Engineer: The target is a DUF7344 domain-containing protein from Halobacteria: MNRTDAFRVLASADRQLILHELVTADGPLAVETLSRHVAMRRHRLPPETVSDEQIERAQVRLVHQHFQILLERELVTVDWDRNEVALADTPALETLLDAATELDQWPPDDMPNYSEHESDHNRQAGLTD

The starting nanobody, numbered sequentially, is: QVQLQESGGGLVQAGGSLRLSCAASGRTDSIISIGWFRQAPGTEREFVAAINWSSGSAYYADSVKGRFTISIDKAKNTVYLQMNSLKPEDTAVYYCAAPAPDEKGKLVFYWGQGTQVTVSS

A model of the two together, with the target as the first chain:
């Protein structure tokens, strides 16, 4: 994967969110967790108000639009039986992460905090602007 | 382990309609969803629409919303893409694809061979 391809991957806010969450987790994440976060961003909703239908549509989009390209570019692996997504240990991922460090804001600065342990003080209402 | 065969492509005038079919065979019990992608010459392959195999929940690219409808007939193991109000920009090879776990449980995509859709102006 070259630098131009890396920026093509990073040109999607959803893909920036997915990749940044995987980097931050330093380990695998549940497919449902990522599907929920994509649905929340698309509908600008608090976590507990996202409907099952919204999550399911987000999962279809996640698999077909995002996992398809992320798998093809060798940036992630998806273990469906364990419901887990992880970063791939590949040169392609290194190229992508180098490109991401050149962004002023990665992920975009308007992303909500998804930590549920800290959600008591989380500015969920901050998504109203 | 999953085989996909597209059909229904052809030549149609702008404003016309076509219905594509994607027949699935093999390990169809492992299919999570079926999607349609398209690729015009000199462009990257793009997502068109997808449908969850079990629930029938569907998702569409913005460029086709309101014009295309994806549906599933589980008894026939077949997914349809109804394409209405076709535009010259819809000209492409259309592929169906099925994400499913391989024997190790890793998600992979199984692809059909493609069907040509040509929309004349």
């Amino acid at each position: 994967m070259n630098r131009t391809d890396a920026f093509r991957v990073l040109a999607s806010a959803d893909r920036q969110l997915i990749l940044h969450e995987l980097v931050t987790a330093d380990g695998p994440l549940a497919v449902e967790t990522l599907s929920r976060h994509v649905a929340m961003r698309r509908h600008r909703l608090p976590p507990e108000t996202v409907s099952d239908e919204q999550i399911e549509r987000a999962q279809v989009r996640l698999v077909h639009q995002h996992f398809q390209i992320l798998l093809e570019r060798e940036l992630v692996t998806v273990d469906w039986d364990r419901n887990e997504v992880a970063l791939a240990d590949t040169p392609a991922l290194e190229t992508l992460l180098d490109a991401a460090t050149e962004l002023d804001q990665w992920p975009p600065d308007d992303m909500p905090n998804y930590s549920e342990h800290e959600s008591d003080h989380n500015r969920q209402a901050g998504l109203t602007d | 382990q999953v085989q996909l065969q597209e059909s229904g492509g052809g030549l149609v005038q702008a404003g016309g309609s076509l219905r594509l079919s994607c027949a699935a065979s093999g390990r169809t019990d492992s299919i999570i969803s079926i999607g349609w992608f398209r690729q015009a010459p000199g462009t990257e392959r793009e997502f068109v629409a997808a449908i969850n195999w079990s629930s029938g929940s569907a998702y569409y690219a913005d460029s086709v919303k309101g014009r295309f409808t994806i549906s599933i007939d589980k008894a026939k193991n077949t997914v349809y893409l109804q394409m209405n109000s076709l535009k010259p920009e819809d000209t492409a090879v259309y592929y169906c694809a099925a994400p499913a776990p391989d024997e190790k449980g890793k998600l992979v995509f199984y692809w059909g061979q493609g069907t040509q859709v040509t929309v004349s102006s």

Analyst: All structures and binding effects here are computed, not measured.

Engineer: Binder A50, in CDR2, rests against target H64. How does A to V at position 50 affect the favourability of binding?

Analyst: It is predicted to stay about level. Valine keeps H64 and reaches target V60, without evident benefit. The starting design remains the running best.

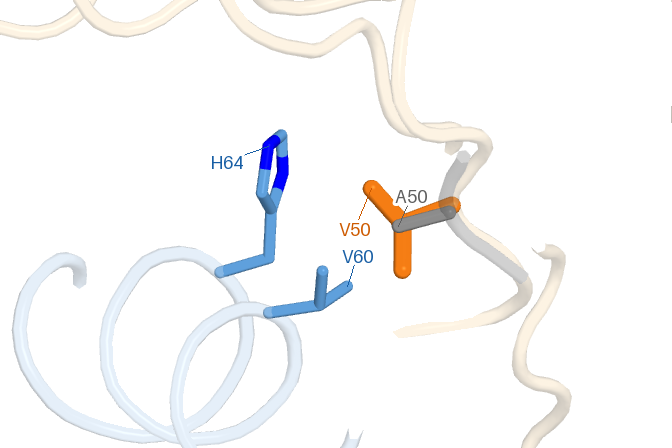
A to V at position 50 near target V60 and H64, with the old side chain gray, the new orange and target residues blue. In every panel, a dashed line is a polar contact in that particular model; the discussion ignores those that don't recur across predictions.

Engineer: Binder G35, in CDR1, grazes target H64, A50 packs against it, and Y59, in CDR2, hydrogen-bonds to target R61. What follows from G to A at 35, A to L at 50 and Y to W at 59?

Analyst: Predicted binding becomes much weaker, with no reliable placement. All three add bulk and may crowd the target helix, but none can be singled out.

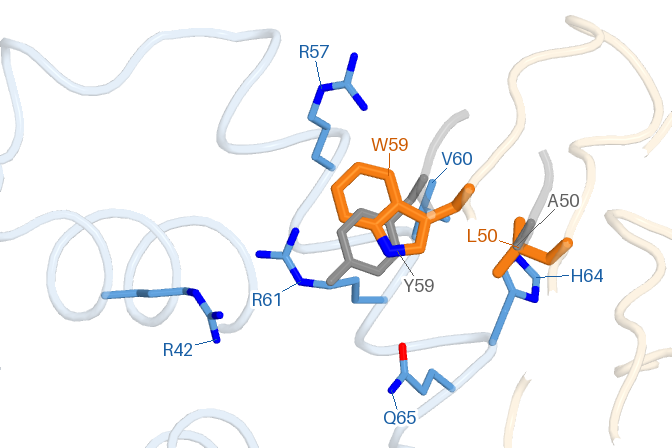
Y to W at 59 and A to L at 50, near target V60, R61 and H64.

Engineer: In the binder's CDR3, P99 contacts target V63 and H64, K106 brushes V78, and F109 lies against V63, H64, Q68 and L71. P to A at 99, K to L at 106 and F to Y at 109: keep or toss?

Analyst: Keep; predicted binding improves greatly, making this mutant the running best. A99 makes only faint contact, L106 packs against target D79, and Y109 hydrogen-bonds to the backbone of target V63 and Q68. Binder Y59 also gains target V60, and L107 gains F67. The tyrosine hydroxyl plausibly anchors the loop, though the three substitutions share the credit.

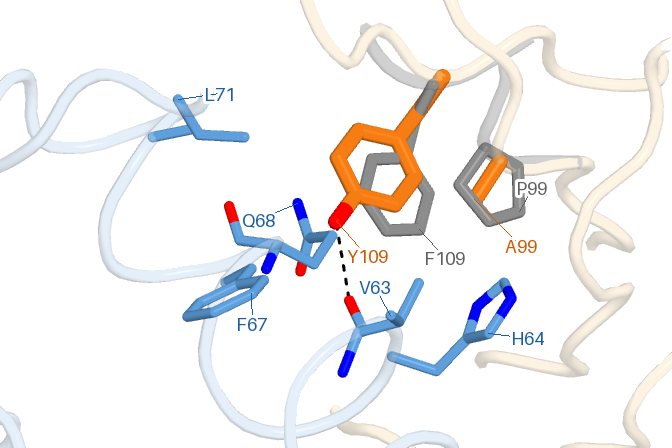
F to Y at 109 and P to A at 99, near target V63, H64 and Q68.

Engineer: Binder S33, in CDR1, hydrogen-bonds to target H64 near G35, while P101, in CDR3, skims target W80 and D81. Do S to D at 33, G to N at 35 and P to I at 101 make the binder less effective?

Analyst: Yes, far less in the prediction, which finds no dependable pose. Buried charge, crowding or a looser loop could each contribute.

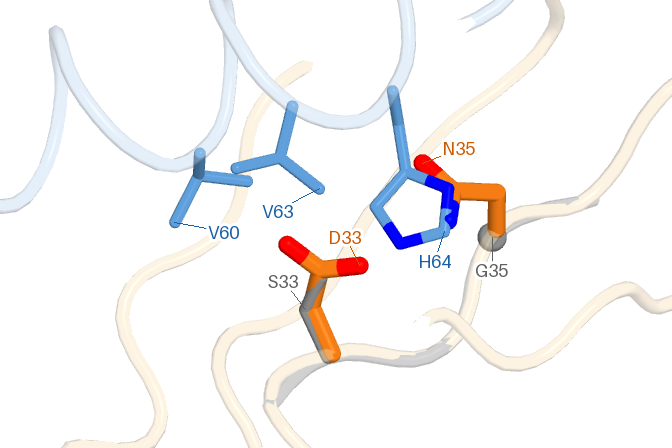
S to D at 33 and G to N at 35, overlaid on the earlier pose near target V60, V63 and H64.

Engineer: Does G to M at position 35 alone, at the edge of target H64, leave binding intact?

Analyst: No, modelled binding is badly impaired and the placement becomes uncertain. There is probably little room for a side chain here.

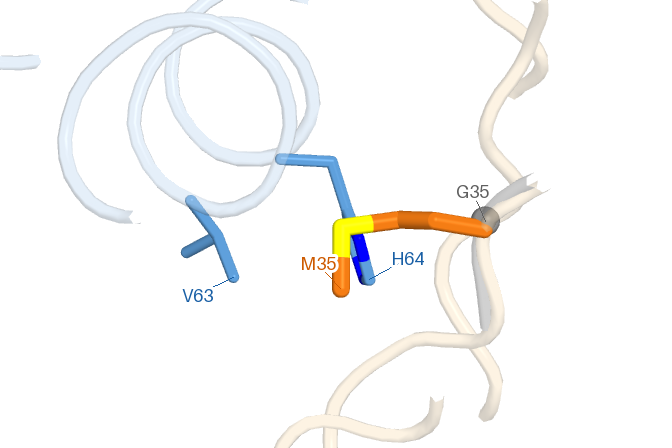
G to M at 35, overlaid on the earlier pose near target V63 and H64.

Engineer: Binder S57, in CDR2, touches target E56; Y59 contacts V60, R61 and Q65; Y109 bonds to the helix backbone. Which way do S to H at 57, Y to W at 59 and Y to D at 109 shift affinity?

Analyst: Sharply downward in the prediction, with no trustworthy pose. Losing both tyrosines' hydroxyls may matter, but the effects are inseparable.

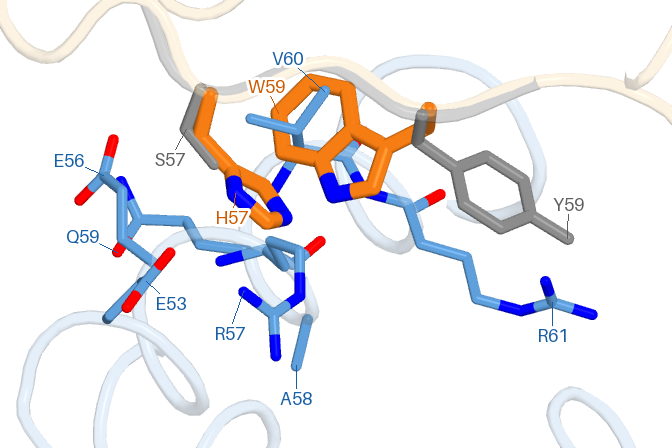
Y to W at 59 and S to H at 57, overlaid on the earlier pose near target E56, V60 and R61.

Engineer: Binder S55, in CDR2, hydrogen-bonds to target E56. How does S to R at position 55 affect the favourability of binding?

Analyst: It is predicted to change little, so serine stays. Arginine forms a salt bridge with E56, perhaps merely trading one polar interaction for another.

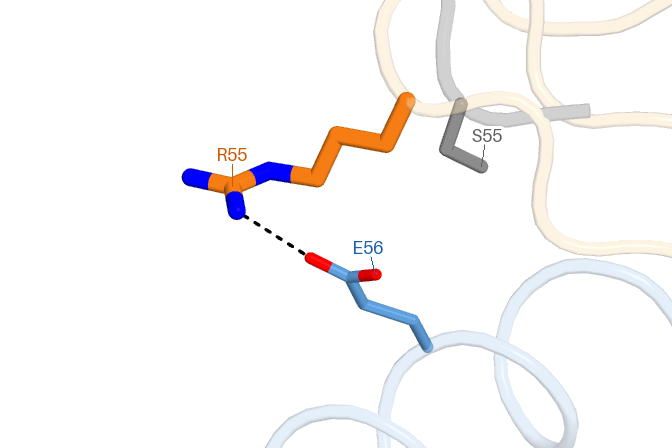
S to R at 55, beside target E56.

Engineer: Binder G105 and L107, in CDR3, pair backbone to backbone with target W80 and V78. L107 also nestles among target F67, L71, V78 and W80, while Y59 holds V60, R61 and Q65. What follows from Y to Q at 59, G to H at 105 and L to W at 107?

Analyst: Predicted binding becomes much weaker. The backbone pairing survives and H105 gains target D81, but Q59 retains only V60, and W107 exchanges L71 for V63. Binder L106 loses target D79, and Y109 its bond to Q68. The new contacts apparently cannot offset those losses.

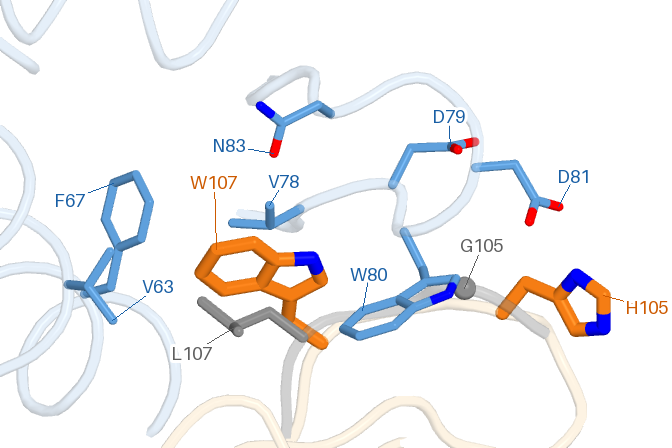
L to W at 107 and G to H at 105, near target F67, V78, W80 and D81.

Engineer: Binder G105 bonds to target W80, L107 fills that hydrophobic patch, and Y109 lies against target Q68 and L71. G to T at 105, L to Y at 107 and Y to H at 109: keep or toss?

Analyst: Toss; predicted binding worsens greatly and no pose is convincing. Disturbing these CDR3 contacts together may unseat the loop.

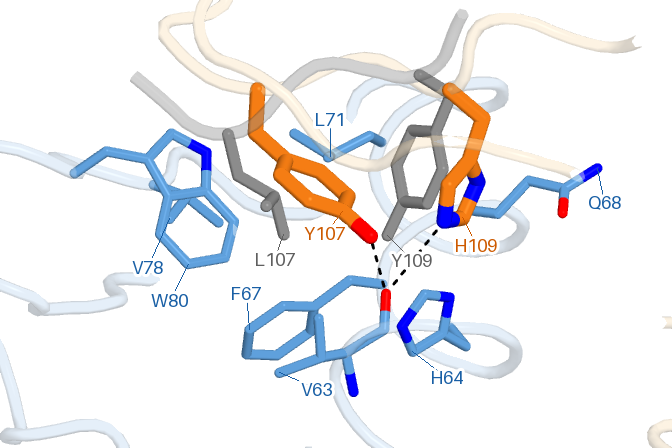
L to Y at 107 and Y to H at 109, near target F67, Q68, L71 and W80.

Engineer: Binder I32, in CDR1, leans on target W80. Does I to K at position 32 make the binder less effective?

Analyst: Yes, much less by prediction. Lysine still touches W80, but binder L107 loses target F67. A charge may sit poorly beside this hydrophobic cluster.

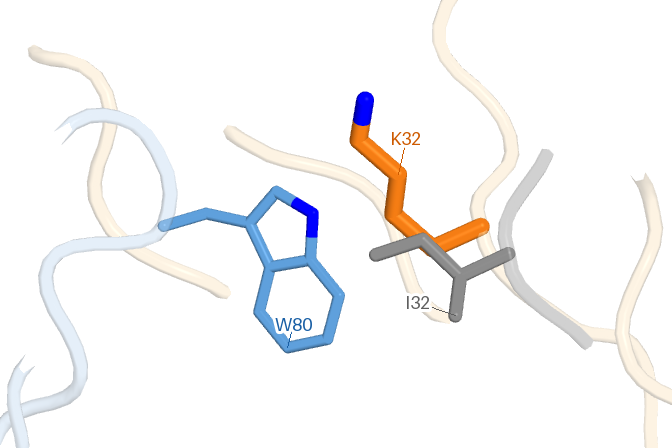
I to K at 32, beside target W80.

Engineer: Binder P101 only just reaches target W80 and D81. Does P to Y at position 101 leave binding intact?

Analyst: No, expected binding suffers severely, with no settled pose. Such light contacts do not explain it; proline may instead shape CDR3.

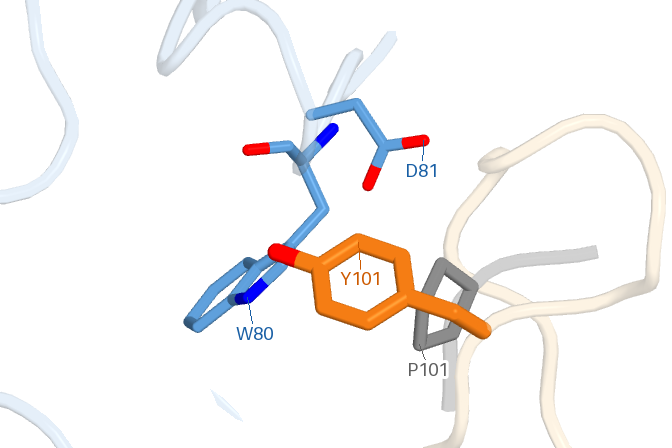
P to Y at 101, overlaid on the earlier pose near target W80 and D81.

Engineer: Binder L107 sits among target F67, L71, V78 and W80. Which way does L to T at position 107 shift affinity?

Analyst: Predicted affinity drops steeply, and the pose becomes unreliable. Since the larger aromatics also appear only in poor mutants, leucine's particular shape and nonpolar surface probably suit this patch.

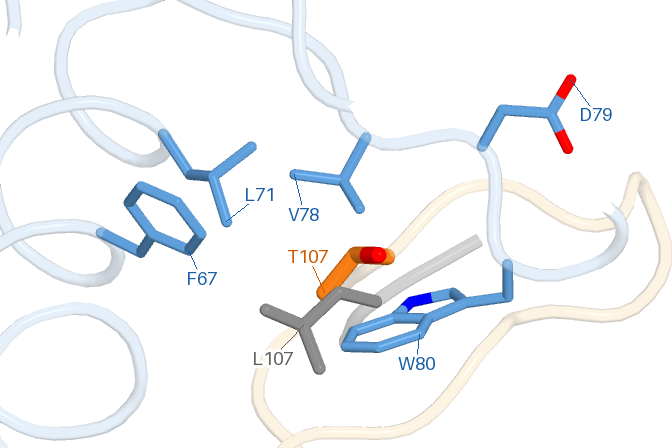
L to T at 107, near target F67, L71, V78 and W80.

Engineer: Binder G35 makes glancing contact with target H64. How does G to F at position 35 affect the favourability of binding?

Analyst: It falls far in the prediction, without a credible placement. As with methionine, lack of space is the likely reason.

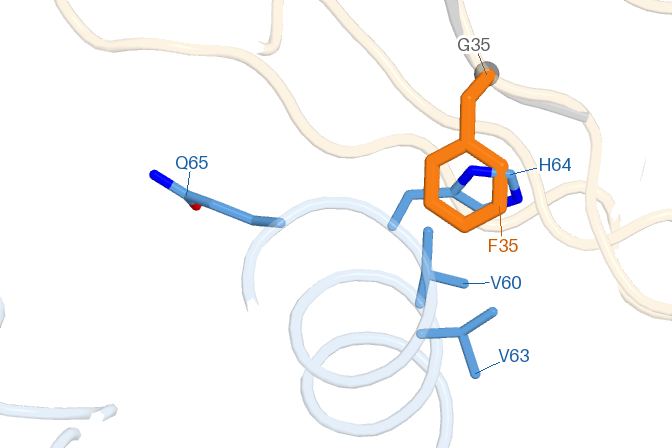
G to F at 35, overlaid on the earlier pose near target V63 and H64.

Engineer: Binder G35 borders target H64, P101 borders W80 and D81, and Y109 bonds to V63 and Q68. What follows from G to H at 35, P to I at 101 and Y to I at 109?

Analyst: Computed binding becomes much weaker, again with an uncertain pose. Two already sensitive positions change and the tyrosine hydroxyl disappears, so blame cannot be assigned.

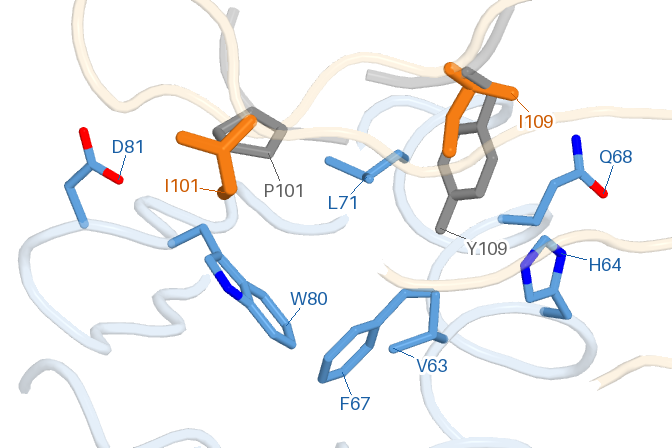
Y to I at 109 and P to I at 101, overlaid on the earlier pose near target V63, Q68 and W80.

Engineer: Binder I32 rests on target W80. I to V at position 32: keep or toss?

Analyst: Either; predicted binding is about the same, and isoleucine stays. Valine preserves the W80 contact, suggesting that nonpolar character matters more than exact size.

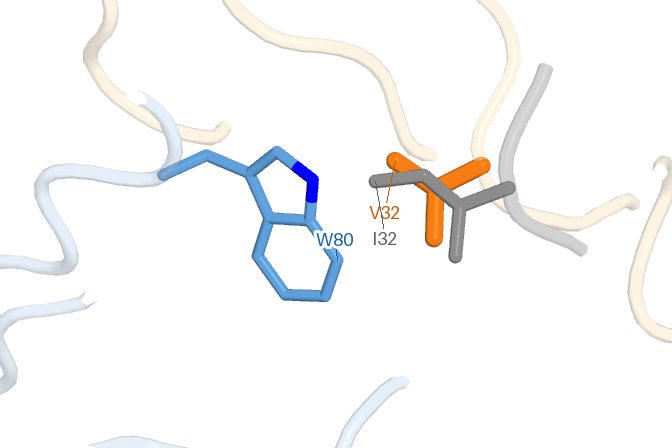
I to V at 32, beside target W80.

Engineer: Binder S33 hydrogen-bonds to target H64. Does S to T at position 33 make the binder less effective?

Analyst: No, it is predicted to be more effective, and becomes the running best. Threonine keeps the bond and packs against target V60, V63 and H64, while the backbones of binder G35 and A97 gain hydrogen bonds to H64. The added methyl probably fills a small gap.

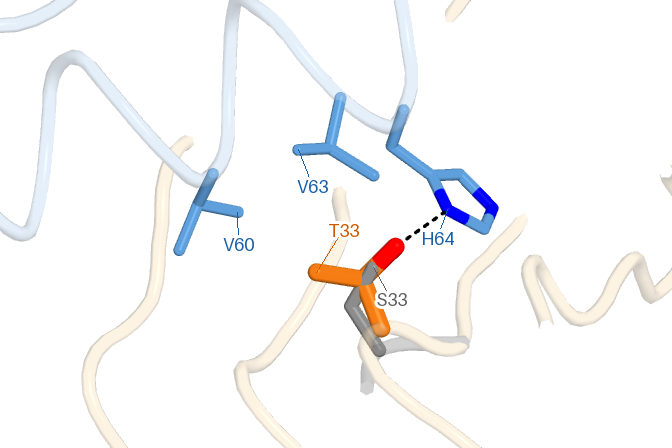
S to T at 33, near target V60, V63 and H64.

Engineer: Which design is best overall?

Analyst: The one carrying T33, A99, L106 and Y109. It has a confidently modelled interface and is predicted to bind far better than the start: QVQLQESGGGLVQAGGSLRLSCAASGRTDSIITIGWFRQAPGTEREFVAAINWSSGSAYYADSVKGRFTISIDKAKNTVYLQMNSLKPEDTAVYYCAAAAPDEKGLLVYYWGQGTQVTVSS

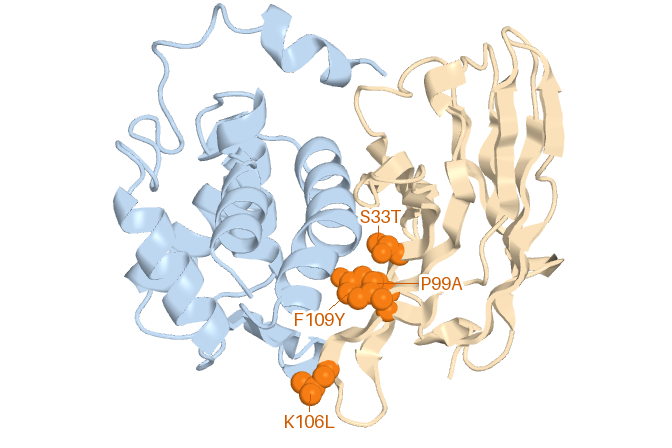
The final complex, with the target pale blue, the binder pale orange and side chains differing from the start as orange spheres.

Engineer: What does this target want from a binder?

Analyst: The predictions favor a close fit around target H64, with threonine at binder position 33 and glycine at 35. They favor leucine at 107 against target F67, L71 and V78, and a branched nonpolar residue at 32 against W80. Proline at 101 is worth retaining, as is the backbone pairing of 105 and 107 with target W80 and V78.

Tyrosines at 59 and 109 offer both packing and hydrogen bonds along the target helix, though neither is changed alone, and Y109's benefit comes together with A99 and L106. In the binder's framework, F37, F47 and W111 cover that helix, while E44 and R45 form salt bridges with target R8 and E72; these go untested.

The predictions argue against bulk at 35, lysine at 32, tyrosine at 101 and threonine at 107. Extra contacts alone, as with V50 or R55, bring no clear predicted gain.